Reviewing an antibody Fv against an HMA domain-containing protein

The target is an HMA domain-containing protein from Rhodospirillaceae: MTEQIFSVEGMTCGGCVASVERAILRVVPQARVTVELDSGRVGVTPPGDALAICDAVEAAGFGCKAA

The starting Fv, numbered sequentially along each chain, is: VH: EVQLVESGGGLVQPGGSLRLSCAASEFTFSKADMSWVRQAPGKGLEWVSVIFSNGRTYYADSVKGRFTISRDNSKNTLYLQMNSLRAEDTGVYYCARQEGAELAYWGQGTLVTVSS VL: DIQMTQSPSSLSASVGDRVTITCQASQDIDIDVNWYQQKPGKAPKLLIFDASKLYTGVPSRFSASGSGTDFTFTISSLQPEDIATYYCHQYFKFPYTFGQGTRLEIK

Co-folded model of the target and the binder:
């Protein structure tokens, strides 16, 4: 399965991880989301619409770019 | 302590333009996400726009196409270019620093009046 | 756009009263609500984030709860310094929207 990678900024706590995951699951409901808090690397499996994912993550308050 | 100071407000005729500035200090501006929020006299708060540290921007429908949010990280300054101003754009304009989706730090506001 | 409807628009209460303000979202927004206090002539202040979490330095008489479409903000024992307008704010999706505000006065 292909893992889709995003760079997410501004995640400074464990609660931020939950917010980012919630936002991504709204776009890709059955995705597995992995978060590396110190690097800001976020993986989404299976891939979804990269623009929609970043729009959702940014509404939650975290800058987002597709890798 | 985070400091945000807005300027550039004033009286302008309908159809005119203004540029608001927000001078930021006491935090790393280049890593911050920044919003504008406005308040018409005697009315509630209305979110206007956000610019993320990565440069992505979002706007309220009421200002889309007329207002442009921007930043100059070398000057620690947030801007709002307001074109084609209307009477309903009248209000106090606050800049705010976001922490996640929380508008945690606010400036004092600058008054924009759009009137003939 | 998500509409946030606050109730009541204004209210008057005595010092020591329990005060409750509600906010209803036009769609399910999970817990993506913040609450702000704005005193006359001042910028707003963040009180509550993520529907129920108290922001740093906010007195414990303030609390909030809710999820989905119905959200509640409570002051357990009203103090004179709590005279303000209170706003709910959704961040579920852009554009962010605020409720109309609830103006609170002391009798």
């Amino acid at each position: 399965m292909t893992e889709q990678i995003f760079s997410v900024e501004g995640m400074t706590c464990g609660g931020c991880v939950a917010s980012v995951e919630r936002a991504i699951l709204r776009v890709v409901p059955q995705a597995r989301v992995t978060v590396e808090l110190d690097s800001g690397r976020v993986g989404v499996t299976p891939p979804g619409d990269a623009l929609a994912i970043c729009d959702a993550v940014e509404a939650a308050g975290f800058g987002c770019k597709a890798a | 302590e985070v400091q945000l100071v807005e300027s550039g407000g004033g009286l302008v005729q309908p159809g005119g333009s203004l540029r608001l500035s927000c001078a930021a200090s006491e935090f790393t501006f280049s890593k911050a996400d920044m919003s504008w929020v406005r308040q018409a006299p005697g009315k509630g708060l209305e979110w206007v726009s956000v610019i993320f540290s990565n440069g992505r921007t979002y706007y309220a429908d009421s200002v889309k196409g007329r207002f442009t949010i921007s930043r100059d990280n070398s000057k620690n300054t947030l801007y709002l270019q307001m074109n084609s101003l209307r009477a309903e754009d009248t209000g106090v304009y606050y800049c705010a620093r976001q922490e996640g989706a929380e508008l945690a730090y606010w400036g004092q506001g600058t008054l924009v009046t759009v009137s003939s | 756009d998500i509409q946030m409807t606050q109730s009541p628009s204004s209210l008057s209460a005595s010092v020591g009263d329990r005060v409750t303000i509600t906010c209803q979202a036009s769609q399910d927004i999970d817990i993506d609500v913040n609450w702000y206090q704005q005193k006359p002539g001042k910028a707003p202040k963040l009180l509550i984030f993520d529907a129920s979490k108290l922001y740093t330095g906010v007195p414990s008489r303030f609390s909030a709860s809710g999820s989905g479409t119905d959200f509640t903000f409570t002051i357990s024992s009203l103090q004179p310094e709590d005279i303000a307008t209170y706003y709910c704010h959704q961040y579920f999706k852009f554009p962010y929207t605020f409720g109309q505000g609830t103006r609170l006065e002391i009798k």

All structures and outcomes here come from computation, and none has been measured in an experiment.

The first step is L:Y91F in CDR-L3 (H: and L: mark the binder's heavy and light chains; target residues have no prefix). The tyrosine only grazes R22, A59 and A60. Predicted binding is about the same, so the starting Fv remains the working design. Phenylalanine still brushes A59 and A60, suggesting that the hydroxyl adds little here.

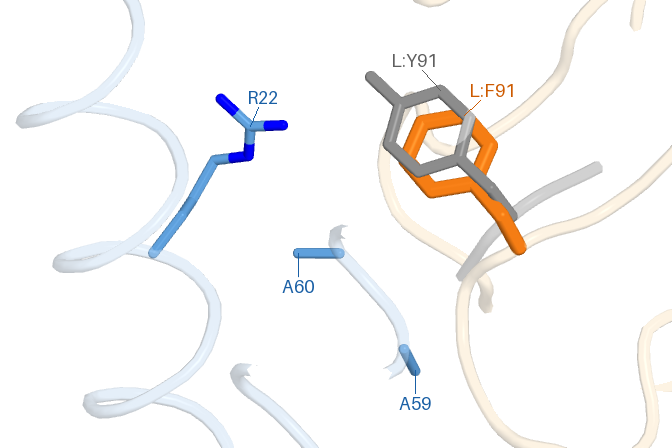
L:Y91F beside R22, A59 and A60, with the old side chain gray, the new one orange and target residues blue. The close-ups each come from a single predicted structure, whose polar contacts are dashed; only those that persist from model to model count as bonds in the text.

Next comes L:F92Y+L:Y96W in the same loop. L:F92 rests against R26, while L:Y96 lies on A59 and hydrogen-bonds to its backbone. The variant is predicted to bind more tightly and becomes the working design. Both new residues keep the old contacts, which leaves the gain unexplained, and neither change can be credited alone.

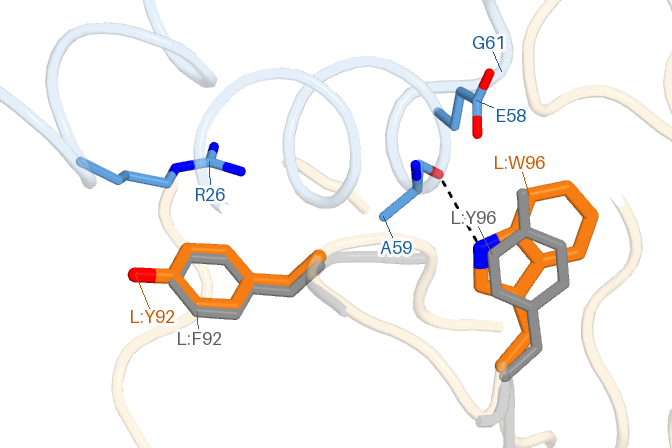
L:F92Y+L:Y96W with R26, E58, A59 and G61.

H:S53F+L:Y92F replaces a CDR-H2 serine that hydrogen-bonds to E9 and returns the ring on R26 to phenylalanine. This pair is predicted to bind more weakly and is dropped. H:F53 lies against E9 and G63, and L:F92 still meets R26. Contacts appear elsewhere with S19, G61 and C64, but H:Y58 loses its bond to D55 and its packing on E58. Trading a carboxylate's polar partner for a nonpolar ring may be costly, although the reversion could also contribute.

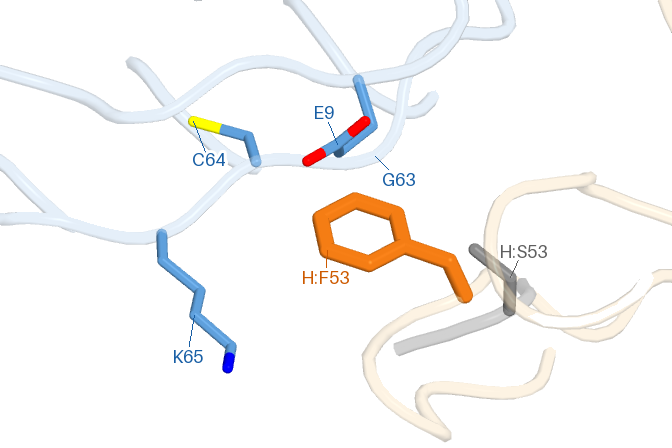
H:S53F with E9, G63, C64 and K65.

H:F52L+H:Y58D alters two aromatics in CDR-H2. H:F52 covers E58, G61, F62 and G63, and H:Y58 hydrogen-bonds to D55 and E58 while leaning on the latter. Predicted binding weakens, and the working design stands. Leucine reaches only E58 and G61, aspartate makes no lasting contact, and the contacts of H:N54 and L:W96 shift. Reduced coverage and a negative charge near two target acids are both plausible causes.

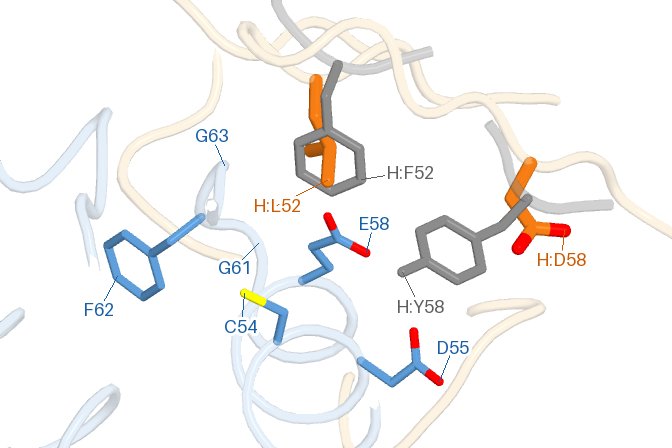
H:F52L+H:Y58D with D55, E58, G61, F62 and G63.

The next step is L:I31F+L:F94V. The CDR-L1 isoleucine sits against R22, and the CDR-L3 phenylalanine against E58 and A59. The result is predicted to bind far more weakly and is set aside. The complex cannot be modelled reliably, so its contacts are unknown. Crowding near R22 or lost cover over E58 and A59 could be responsible.

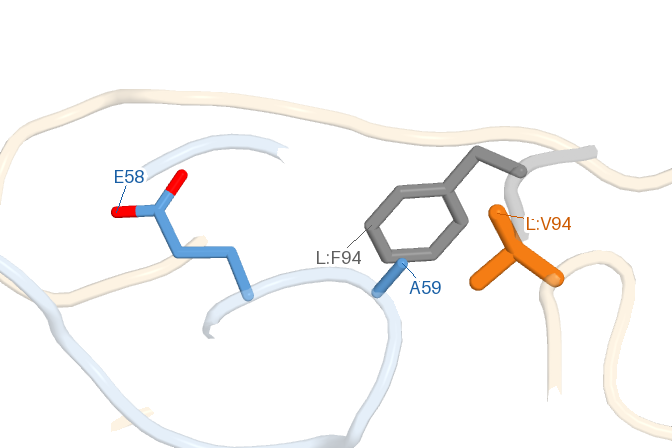
L:F94V with E58 and A59.

H:F52R changes only the ring spanning E58, G61, F62 and G63. This design is predicted to bind more weakly, so phenylalanine stays. Arginine forms a salt bridge with E58, bonds to the backbones of E58 and G61, and keeps the packing except at G63. However, the bonds from H:S53 to E9 and H:Y58 to D55 disappear. A flat ring probably fits this glycine-rich surface better and leaves its neighbours in place.

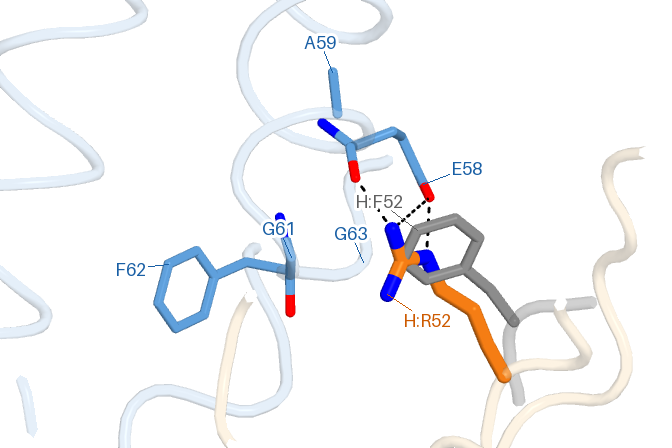
H:F52R with E58, A59, G61, F62 and G63.

H:Y58H puts a smaller ring in place of the tyrosine that bonds to D55 and E58. The Fv is predicted to bind more tightly, and the change is carried forward. Histidine retains a hydrogen bond to E58 but not to D55, so the contacts alone do not explain the gain. A compact polar ring may sit more comfortably beside these acids.

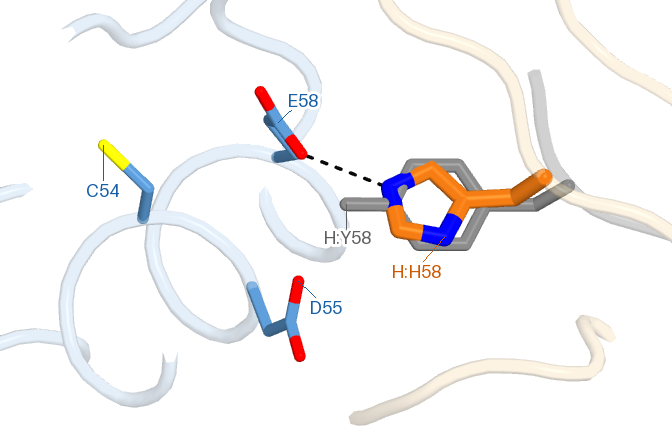
H:Y58H with C54, D55 and E58.

In CDR-H3, H:A101G removes the methyl group of an alanine that lightly touches A59, A60 and G61. Binding is predicted to be weaker, and alanine is retained. Glycine does make a backbone-to-backbone hydrogen bond with A60, but its added flexibility may cost more than that bond returns.

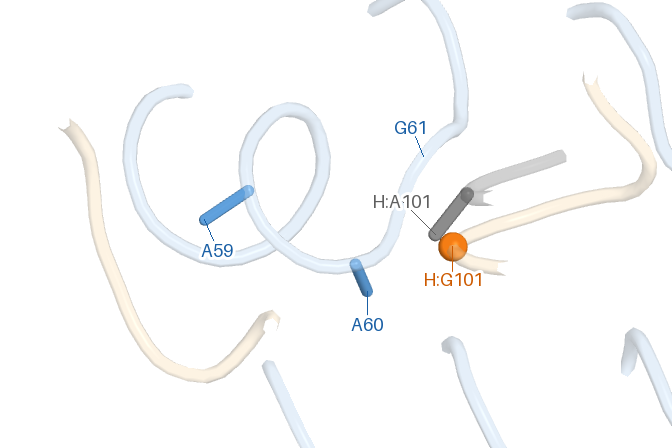
H:A101G with A59, A60 and G61.

L:Y91F now comes up again, with the tyrosine just skimming A59 and A60. This time the variant is predicted to bind more tightly and becomes the working design. Phenylalanine makes the same faint contacts, offering no clear reason. The effect may depend on the changes adopted since the first attempt, two of which lie in the same loop.

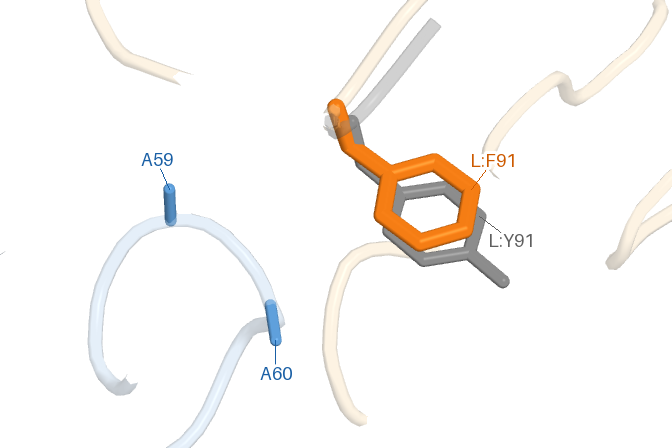
L:Y91F with A59 and A60.

L:W96S puts serine where tryptophan presses on A59 and bonds to its backbone. The prediction is weaker binding, so the change is discarded. Serine has no stable contact with the target, and H:H58 loses some packing against D55, although H:A101 now engages A60. A large side chain seems necessary to reach A59 from here, as both tyrosine and tryptophan do.

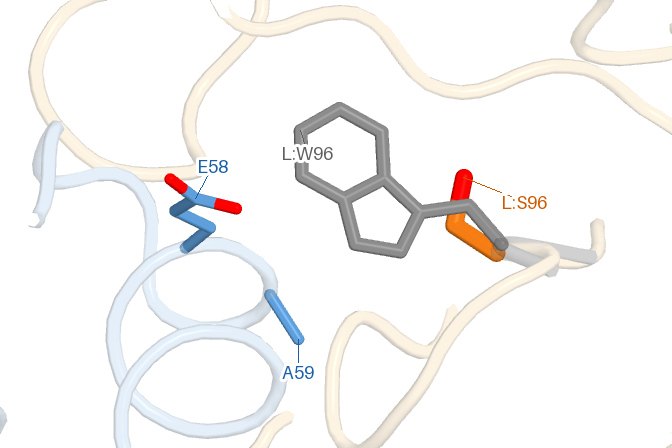
L:W96S with E58 and A59.

H:G100T adds a side chain to a CDR-H3 glycine at the fringe of A60, G61 and F62. Predicted binding is essentially unchanged, and the working design keeps glycine. Threonine settles against G61 and F62, but that extra packing apparently brings no net benefit.

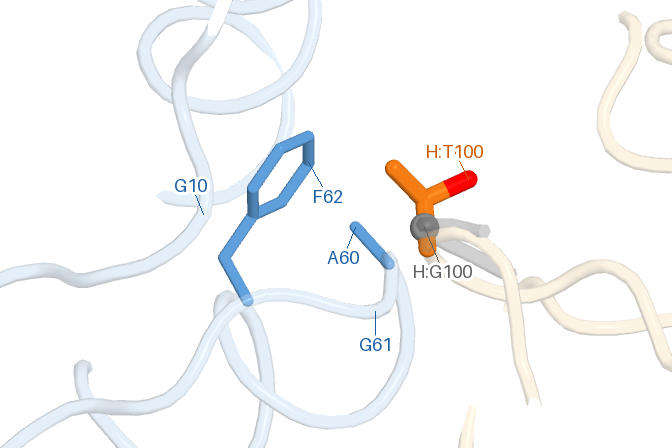
H:G100T with G10, A60, G61 and F62.

Further along the loop, H:E102L replaces a glutamate that has no persistent target contact. It makes no clear difference to predicted binding and is not adopted. Leucine does not engage the target either, which probably explains why losing the charge matters so little.

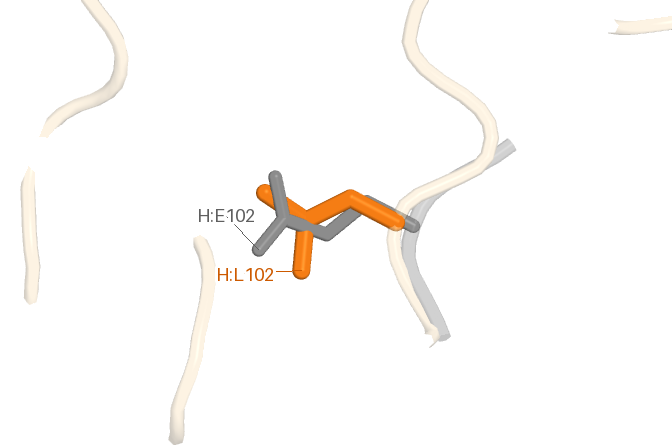
H:E102L, with no target residue close enough to draw.

H:N54K changes the CDR-H2 asparagine that lies against K65 and bonds to it through its own backbone. The variant is predicted to bind more weakly, and asparagine stays. Lysine instead packs against E9 and forms a salt bridge with it, while H:H58 loses packing on D55. The new ion pair seems not to repay the lost contacts, and a positive charge near K65 may be unfavourable.

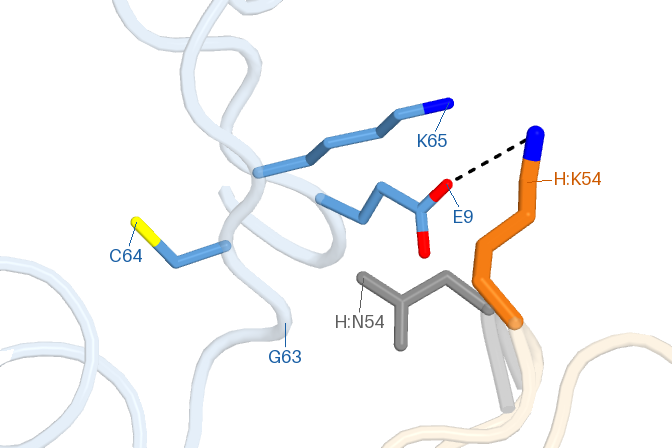
H:N54K with E9, G63, C64 and K65.

H:A32S adds a hydroxyl to a CDR-H1 alanine with no regular contact with the target. Predicted binding holds level, leaving the working design as it is. Serine likewise finds no partner, presumably because the target is out of reach.

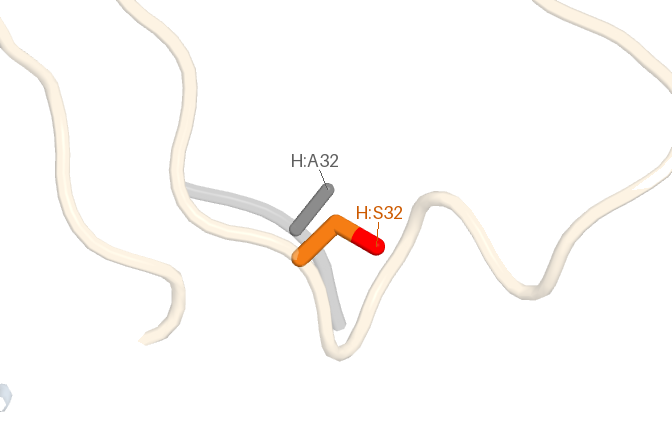
H:A32S, with no target residue within drawing range.

H:G100N revisits the glycine that brushes A60, G61 and F62. This design is predicted to bind more tightly, and the change is kept. Asparagine rests on G61 and F62, as threonine does, and also hydrogen-bonds to the backbone of G10. Since threonine's packing alone is neutral, the amide's reach to G10 is the likely advantage.

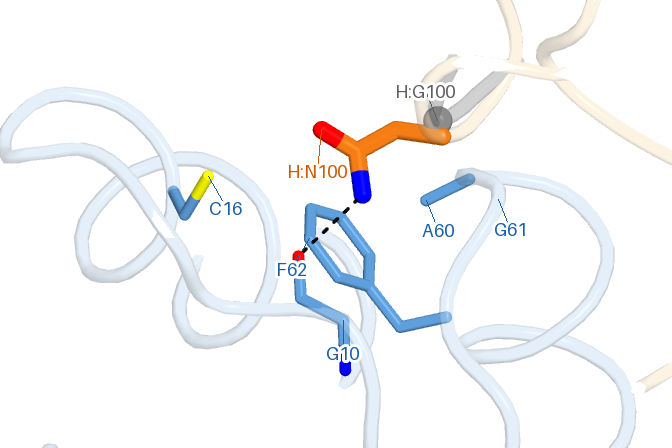
H:G100N with G10, C16, A60, G61 and F62.

The best design overall carries H:Y58H+H:G100N+L:Y91F+L:F92Y+L:Y96W. Its interface is modelled with confidence, and it is predicted to bind far more tightly than the starting Fv: VH: EVQLVESGGGLVQPGGSLRLSCAASEFTFSKADMSWVRQAPGKGLEWVSVIFSNGRTHYADSVKGRFTISRDNSKNTLYLQMNSLRAEDTGVYYCARQENAELAYWGQGTLVTVSS VL: DIQMTQSPSSLSASVGDRVTITCQASQDIDIDVNWYQQKPGKAPKLLIFDASKLYTGVPSRFSASGSGTDFTFTISSLQPEDIATYYCHQFYKFPWTFGQGTRLEIK

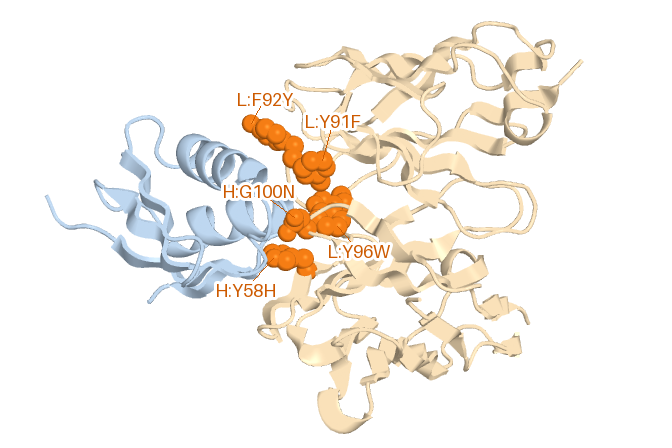
The whole final complex, with the target pale blue, the binder pale orange and side chains that differ from the start as orange spheres.

For this target, the predictions favour aromatic cover over the stretch from E58 to G63: H:F52 across E58, G61, F62 and G63, L:F94 on E58 and A59, and at L:96 a large ring that can also bond to the backbone of A59. Complementary charges flank this area, with H:R56 pairing with D55 and E58, and L:D30 and L:D32 with R22 and R26, although no step varies those binder residues. L:Y92 adds a ring against R26, and phenylalanine is preferred at L:91 in the later background.

Around this core, the predictions favour modestly sized polar side chains: H:S53 for E9, H:N54 against K65, H:H58 for E58 and H:N100 for the backbone of G10. They argue against arginine at H:52 and lysine at H:54 despite the new salt bridges, and against glycine at H:101 or serine at L:96. Leucine at H:52, aspartate at H:58, valine at L:94 and phenylalanine at H:53 or L:31 are also suspect, though each is seen only in a paired change. The changes at H:32 and H:102, which do not engage the target, offer no predicted gain.